# Substitutions in a minibinder against a cupin domain-containing protein

The target was a cupin domain-containing protein from the Terrabacteria group.

Target sequence: MKLFRFDQQVGRKIERFDSAHATISRIMQTPGPVHIGCIHLDASGVVGYHPAVVSQLFLVVSGEGWVRGEEEERIPIAAGQAAFWIAGEGHESGTEKGMVALVIEGEGLDPDSFMPLLQV

Starting binder sequence: SEEERLERMLIKIAFRFGEFLYPRYRRKGLSPEEAARKFAEDFVEAMGFYSPLYGRIGRRVVERYPEELERHAEEVYRRLQQ

In silico complex, binder last:
Amino acid sequence: MKLFRFDQQVGRKIERFDSAHATISRIMQTPGPVHIGCIHLDASGVVGYHPAVVSQLFLVVSGEGWVRGEEEERIPIAAGQAAFWIAGEGHESGTEKGMVALVIEGEGLDPDSFMPLLQV
Amino acid sequence: SEEERLERMLIKIAFRFGEFLYPRYRRKGLSPEEAARKFAEDFVEAMGFYSPLYGRIGRRVVERYPEELERHAEEVYRRLQQ
Repeated sequence: MKLFRFDQQVGRKIERFDSAHATISRIMQTPGPVHIGCIHLDASGVVGYHPAVVSQLFLVVSGEGWVRGEEEERIPIAAGQAAFWIAGEGHESGTEKGMVALVIEGEGLDPDSFMPLLQV
Repeated sequence: SEEERLERMLIKIAFRFGEFLYPRYRRKGLSPEEAARKFAEDFVEAMGFYSPLYGRIGRRVVERYPEELERHAEEVYRRLQQ
């Protein structure tokens, strides 16, 4: 499991086109097909531990919670942060108070090209 | 071919489903046969949710290698109990 950030502070100001008070944080680019979904985790919600079908990017857009890979330790995650799992990797996510995440699934996703690692 | 490439990939993922889910089902009291059937169903459903093509190939995989999938999952389960 890798953790990334895409919050405003790692973004770049949009200055073209007379833009104002706008920032973009690039997330990912892929030439291949992807499946995109939105996971709504209510309070005490869990997506139970299972292997990824293909590489998976879990982008938290609201709230906070935790993620884990094949290590048992649950790692905190919040809005503006992402988790990444490779194909076949065991993963789990959950929340105490609620969390909404966009999920991008595809073969050979490469978030490293655009998002800085959350932790070194 | 594309389907042959996907089949090889999905075989590996099917074995991973067994490694992760079979011990869970055995600890819940399912027999080896029941646990194997259950994780194979989970795998096919997960493949189909991702795409119809993956679902079709995934079903082919579990129908082609049912004994291999169960045997490997049971081997992993026994190691976890040591």

All structures and binding effects here were computed rather than measured, and could be mistaken.

## I13→F

The starting design served as the first reference. Its I13, on helix 1, rested against target A87. The predicted binding outlook for I13→F was negative. The mutant could not be placed reliably on the target, so its contacts were unknown, but an aromatic ring may have been too bulky here.

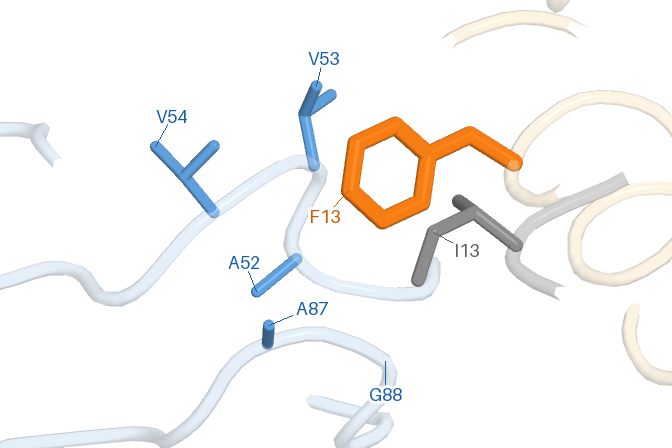
I13→F near target V53 and A87, with the old side chain gray, the new one orange and target residues blue. These views use one predicted model apiece and draw its polar contacts as dashes; only those that persist from model to model count as bonds in the text.

## Y54→R

On binder helix 3, Y54 lay against target V53 and V54 and hydrogen-bonded to E107. Our calculations indicated that Y54→R disfavored complex formation. No dependable binding mode emerged. Arginine could in principle pair with the glutamate, but probably made a poor replacement for a ring covering the valines.

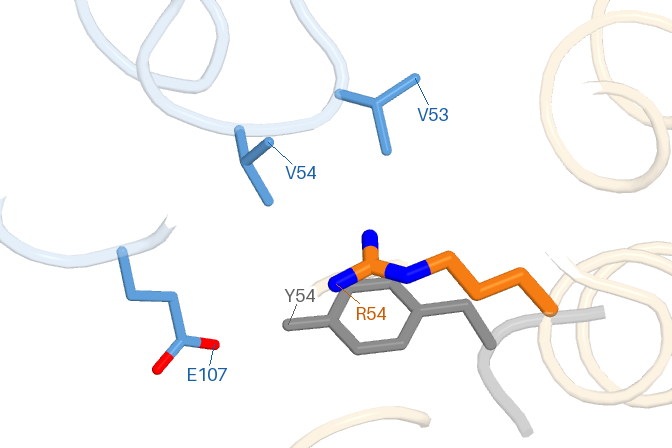
Y54→R beside target V53, V54 and E107.

## R16→A + R24→E + Y50→F

Binder R16 touched target P51, formed a salt bridge with E70 and hydrogen-bonded to the G88 backbone. Further along helix 1, R24 bonded to the backbone of target Y49, while Y50 on helix 2 contacted target H35, V53, V54 and E105. With R16→A + R24→E + Y50→F in place, predicted binding fell. The geometry was uncertain. Losing the arginines' polar contacts was a plausible cause, though no substitution was tested separately.

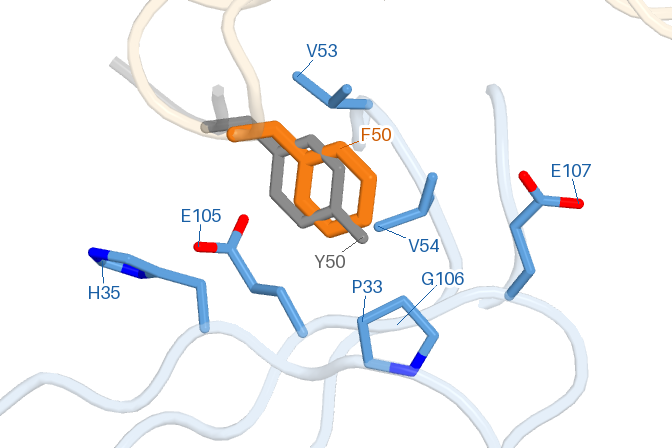
Y50→F among target H35, V53, V54 and E105.

## F20→Y

F20, on binder helix 1, covered target Y49, H50, P51 and G90. With F20→Y installed, the design was expected to bind about equally well, and the reference stayed unchanged. Tyrosine gained a hydrogen bond to target E70 but lost contact with H50, changes that may have cancelled out.

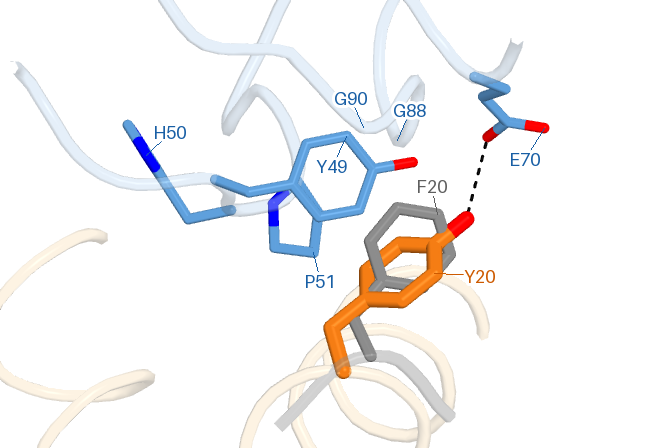
F20→Y with target Y49, H50, P51 and E70.

## F17→M

Binder F17, also on helix 1, sat against target P51. For F17→M, the computed binding outlook was unfavorable. The model gave no trustworthy placement. Aromatic rings pack well against proline, and a flexible methionine presumably lacked the flat face for that.

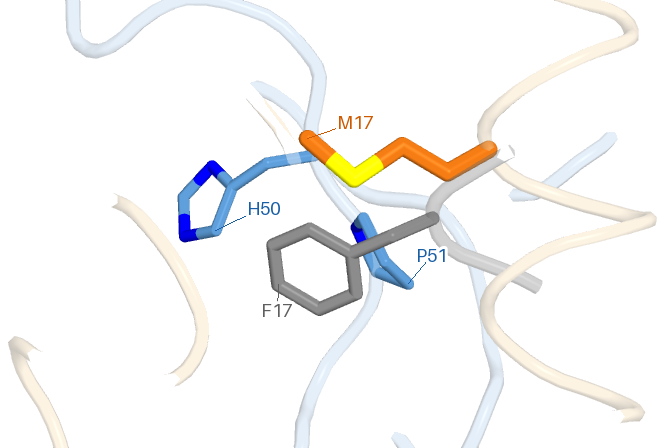
F17→M near target H50 and P51.

## R5→L + I13→Y + F49→N

On binder helix 1, R5 formed a salt bridge with target E107 and I13 touched target A87; on helix 2, F49 met target H35. The calculations suggested that R5→L + I13→Y + F49→N worked against complex formation. The new contacts could not be assigned. Lost charge pairing, crowding at position 13 or removal of the ring at 49 could each have contributed.

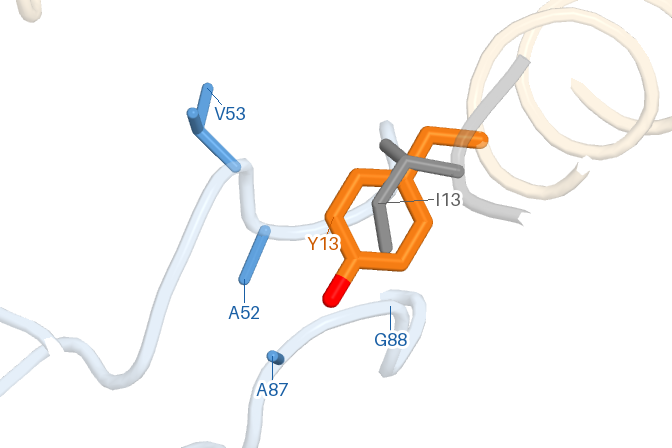
I13→Y near target A52, V53, A87 and G88.

## I13→L

This mutant exchanged binder I13, next to target A87, for its isomer. With I13→L in place, modelled binding stayed about level, and the reference kept isoleucine. Leucine leaned on target V53 instead of A87. Taken with the phenylalanine result, this suggested room for a medium-sized aliphatic side chain of either shape.

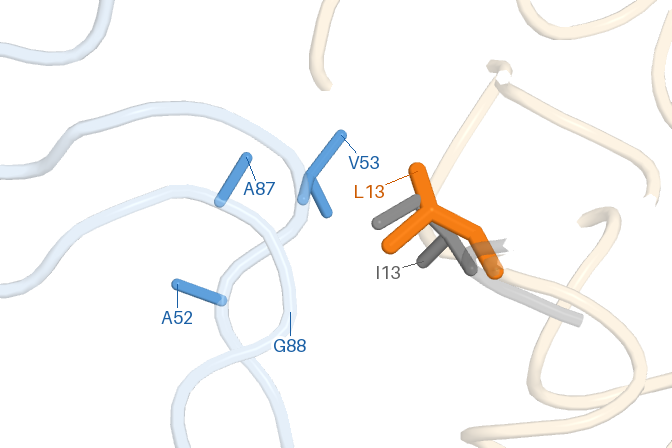
I13→L with target V53 and A87.

## R16→N

Binder R16 reached target P51, E70 and the G88 backbone. Carrying R16→N alone, the design was predicted to be an inferior binder. Its position on the target was poorly defined. Asparagine, being short and neutral, could not form the salt bridge and probably offered less packing against the proline.

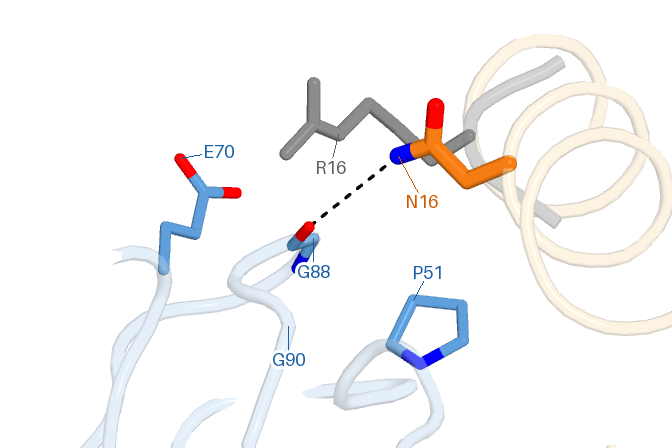
R16→N near target P51, E70 and G88.

## Y54→L

Binder Y54 combined packing against target V53 and V54 with a hydrogen bond to E107. The binding outlook for Y54→L came out negative in the prediction. No convincing complex was obtained. Leucine is hydrophobic but lacks the ring and hydroxyl, so greasiness alone seemed insufficient.

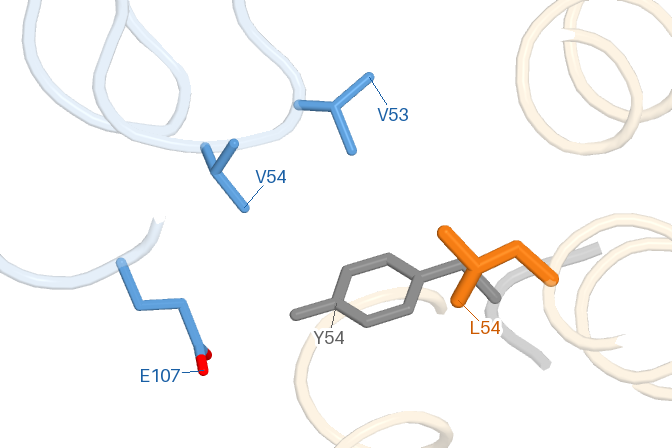
Y54→L beside target V53, V54 and E107.

## Y54→K

The same binder tyrosine, lying over the target valines and bonded to E107, next became lysine. Our calculations indicated that Y54→K hindered association with the target. Placement was again unreliable. As with arginine, a charge complementary to the glutamate apparently did not make up for the tyrosine.

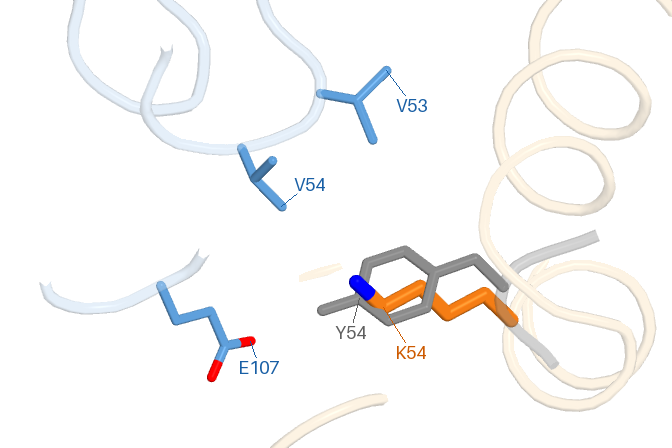
Y54→K beside target V53, V54 and E107.

## M47→L

M47, on binder helix 2, touched target V53. With M47→L in place, predicted binding held roughly steady, and the substitution was not retained. Leucine still met that valine, which gained contact with binder F17 and lost it with binder Y50. Binder M9 also reached target E107. The packing seemed to have been redistributed without net benefit.

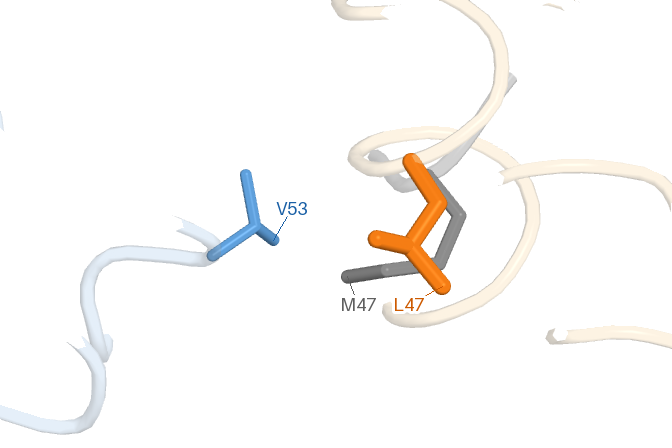
M47→L next to target V53.

## F17→L

Binder F17 contacted target P51 in the reference. With F17→L installed, the mutant was expected to be a poorer binder. Its contacts remained unresolved. Since leucine and methionine both fell short, the position probably needed the size or flatness of the ring.

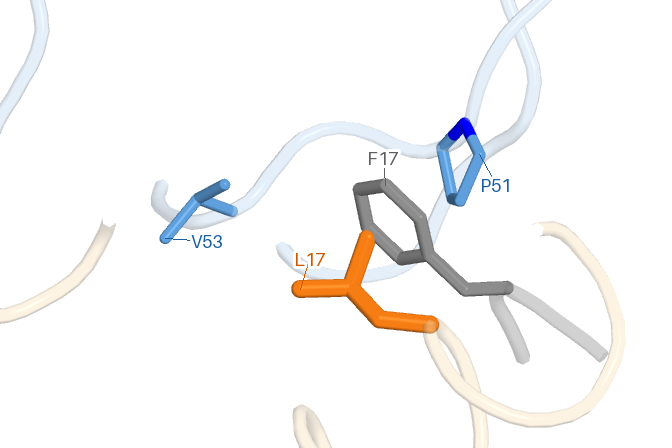
F17→L near target P51 and V53.

## I13→Q + L21→R + Y54→Q

Binder I13 met target A87, L21 on the same helix only grazed target Y49, and binder Y54 engaged target V53, V54 and E107. The modelled binding outlook for I13→Q + L21→R + Y54→Q was negative, leaving the starting design as the reference. No well-defined arrangement was found. The result fitted the other replacements of Y54, although the accompanying polar substitutions might also have hurt.

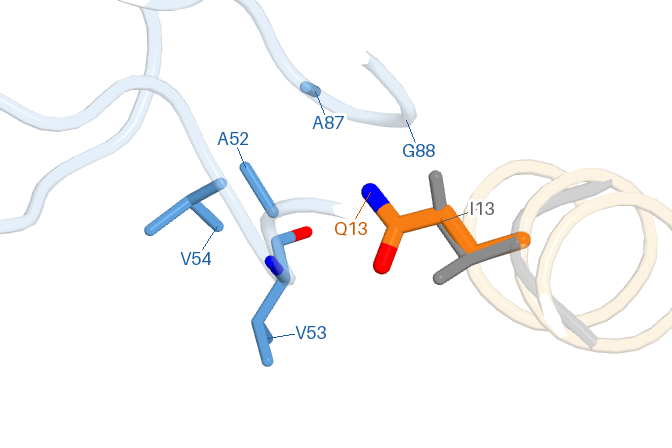
I13→Q near target V53 and A87, with the mutant superimposed on the earlier design's pose.

## R5→Q + R16→K + F20→I

All three positions lay on binder helix 1. R5 paired with target E107, R16 engaged target P51, E70 and G88, and F20 covered target Y49, H50, P51 and G90. Our calculations indicated that R5→Q + R16→K + F20→I favored complex formation, and this mutant became the reference.

Binder Q5 made no lasting contact. K16 kept target P51 and the E70 salt bridge without the backbone hydrogen bond, and I20 kept target Y49, H50 and P51 but not G90. These losses did not explain the gain. Lysine and isoleucine, a helical turn apart, may simply have fitted better together.

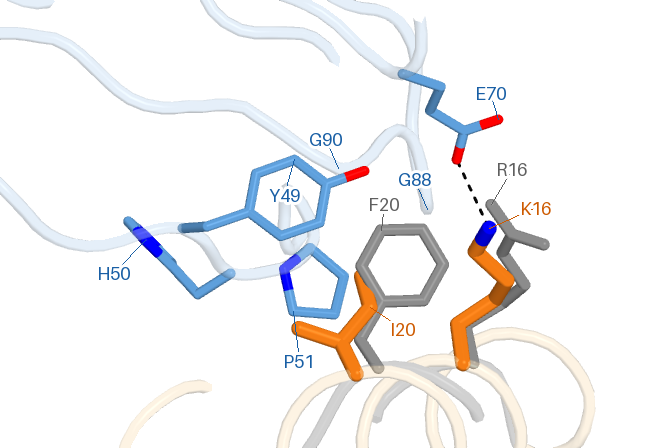
F20→I and R16→K with target Y49, H50, P51 and E70.

## Q5→R

Binder Q5 had no steady partner on the target. With Q5→R restoring the original residue, predicted binding rose, and the mutant became the reference. The salt bridge to target E107 returned, and binder K16 gained contact with target G88. The charge pair probably outweighed any repulsion from binder E2, which again lay near E107. This implied that the preceding gain had come from R16→K, F20→I or both.

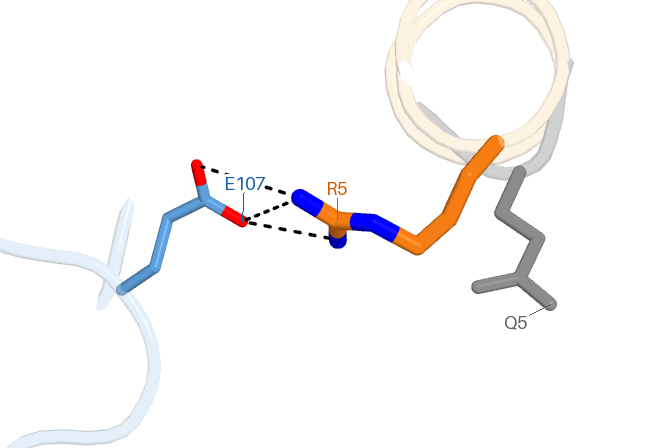
Q5→R next to target E107.

## K16→E

Binder K16 lay against target P51 and G88 and paired with E70. With K16→E installed, the design was predicted to be a far inferior binder, so lysine stayed. Glutamate retained only the G88 contact, and binder Y54 came away from target V53. Turning attraction to target E70 into repulsion was the likely cause.

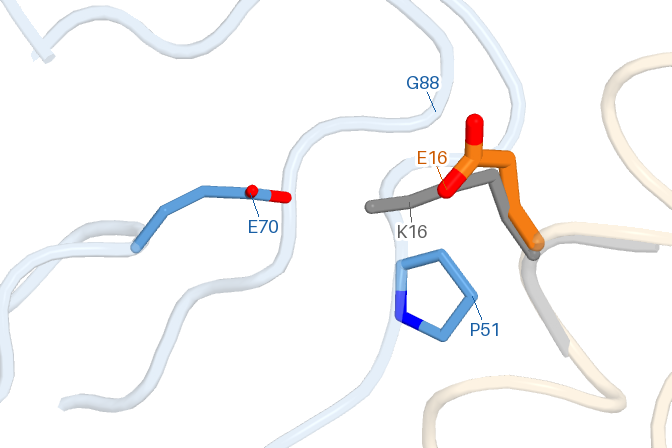
K16→E near target P51, E70 and G88.

## I20→Q

Binder I20 rested on target Y49, H50 and P51. The computed binding outlook for I20→Q was roughly neutral, and isoleucine was kept. Glutamine still touched target Y49 and P51 and hydrogen-bonded to the G88 backbone, but binder K16 lost its salt bridge to target E70. As with tyrosine here, a new hydrogen bond seemed to be offset by losses nearby.

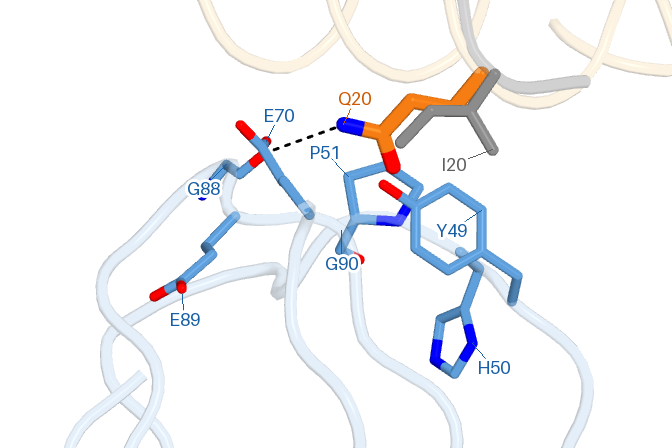
I20→Q with target Y49, P51, E70 and G88.

## I13→L + M47→W + F49→Y

Binder I13, M47 and F49 touched target A87, V53 and H35, respectively. The calculations indicated that I13→L + M47→W + F49→Y strongly disfavored complex formation, and none was carried forward. The mutant had no credible placement. I13→L had been tolerated in the starting design, so suspicion fell on the bulky tryptophan or the added hydroxyl, whose effects could not be separated.

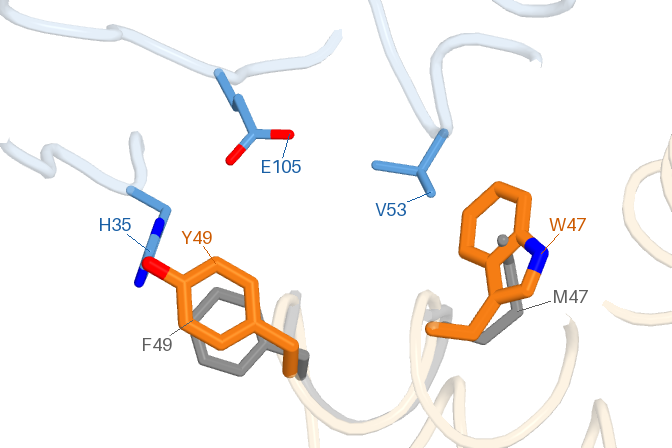
F49→Y and M47→W with target H35, V53 and E105.

## M47→A

Binder M47 was in contact with target V53. With M47→A in place, modelled binding rose, and the substitution was kept. Alanine only brushed the valine, which gained contact with binder F17 and lost it with binder Y50 and Y54. A smaller side chain may have let the helices settle better around it. Leucine had produced some of the same shifts without benefit, however, so the contacts were an incomplete explanation.

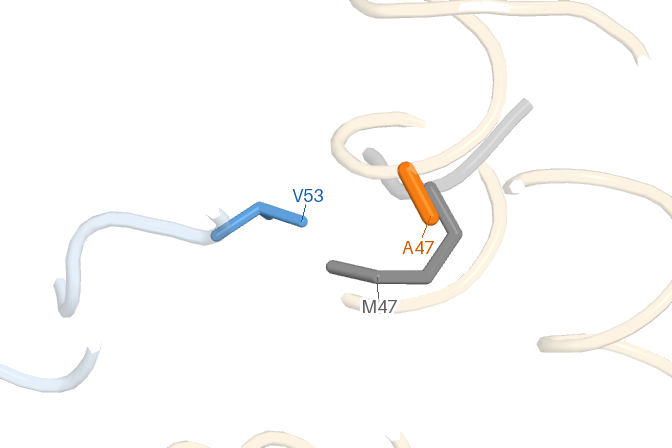
M47→A next to target V53.

## R16→K + F20→I + M47→A together

The best design of the series carried these three substitutions. Its predicted binding was far better than that of the start, and its interface was modelled with confidence.

Final binder sequence: SEEERLERMLIKIAFKFGEILYPRYRRKGLSPEEAARKFAEDFVEAAGFYSPLYGRIGRRVVERYPEELERHAEEVYRRLQQ

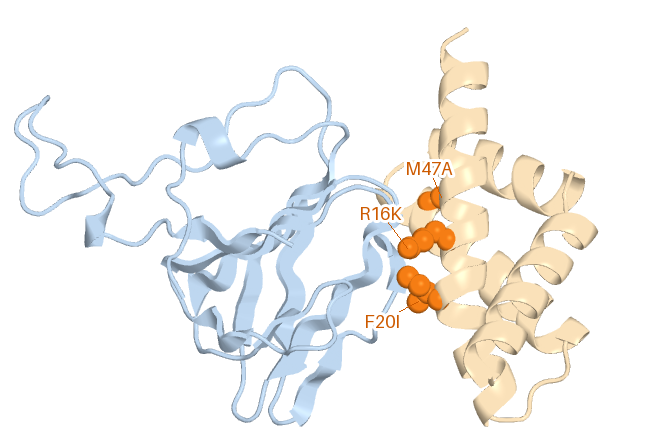
The final complex, with the target pale blue, the binder pale orange and side chains that differ from the start as orange spheres.

## What the predictions favored

Along binder helix 1, the predictions favored nonpolar packing around target P51, supported by positive charges: arginine at 5 for target E107 and lysine at 16 for target E70. Position 17 did best with phenylalanine, against target P51 and V53, and position 13 with isoleucine or leucine. Position 20 was more permissive, with isoleucine retained against target Y49, H50 and P51.

On the other helices, binder F49 and Y50 covered target H35, and Y50 also reached target V54, E105 and G106. Neither was varied alone, nor was binder R24 beside target Y49, so their requirements remained less certain. Binder position 54 preferred tyrosine, which both lay against target V54 and hydrogen-bonded to E107, while position 47 did best with a small alanine.

The predictions argued against an acidic or short neutral residue at binder position 16, an aromatic ring at 13, removal of the rings at 17 and 54, and possibly extra bulk at 47.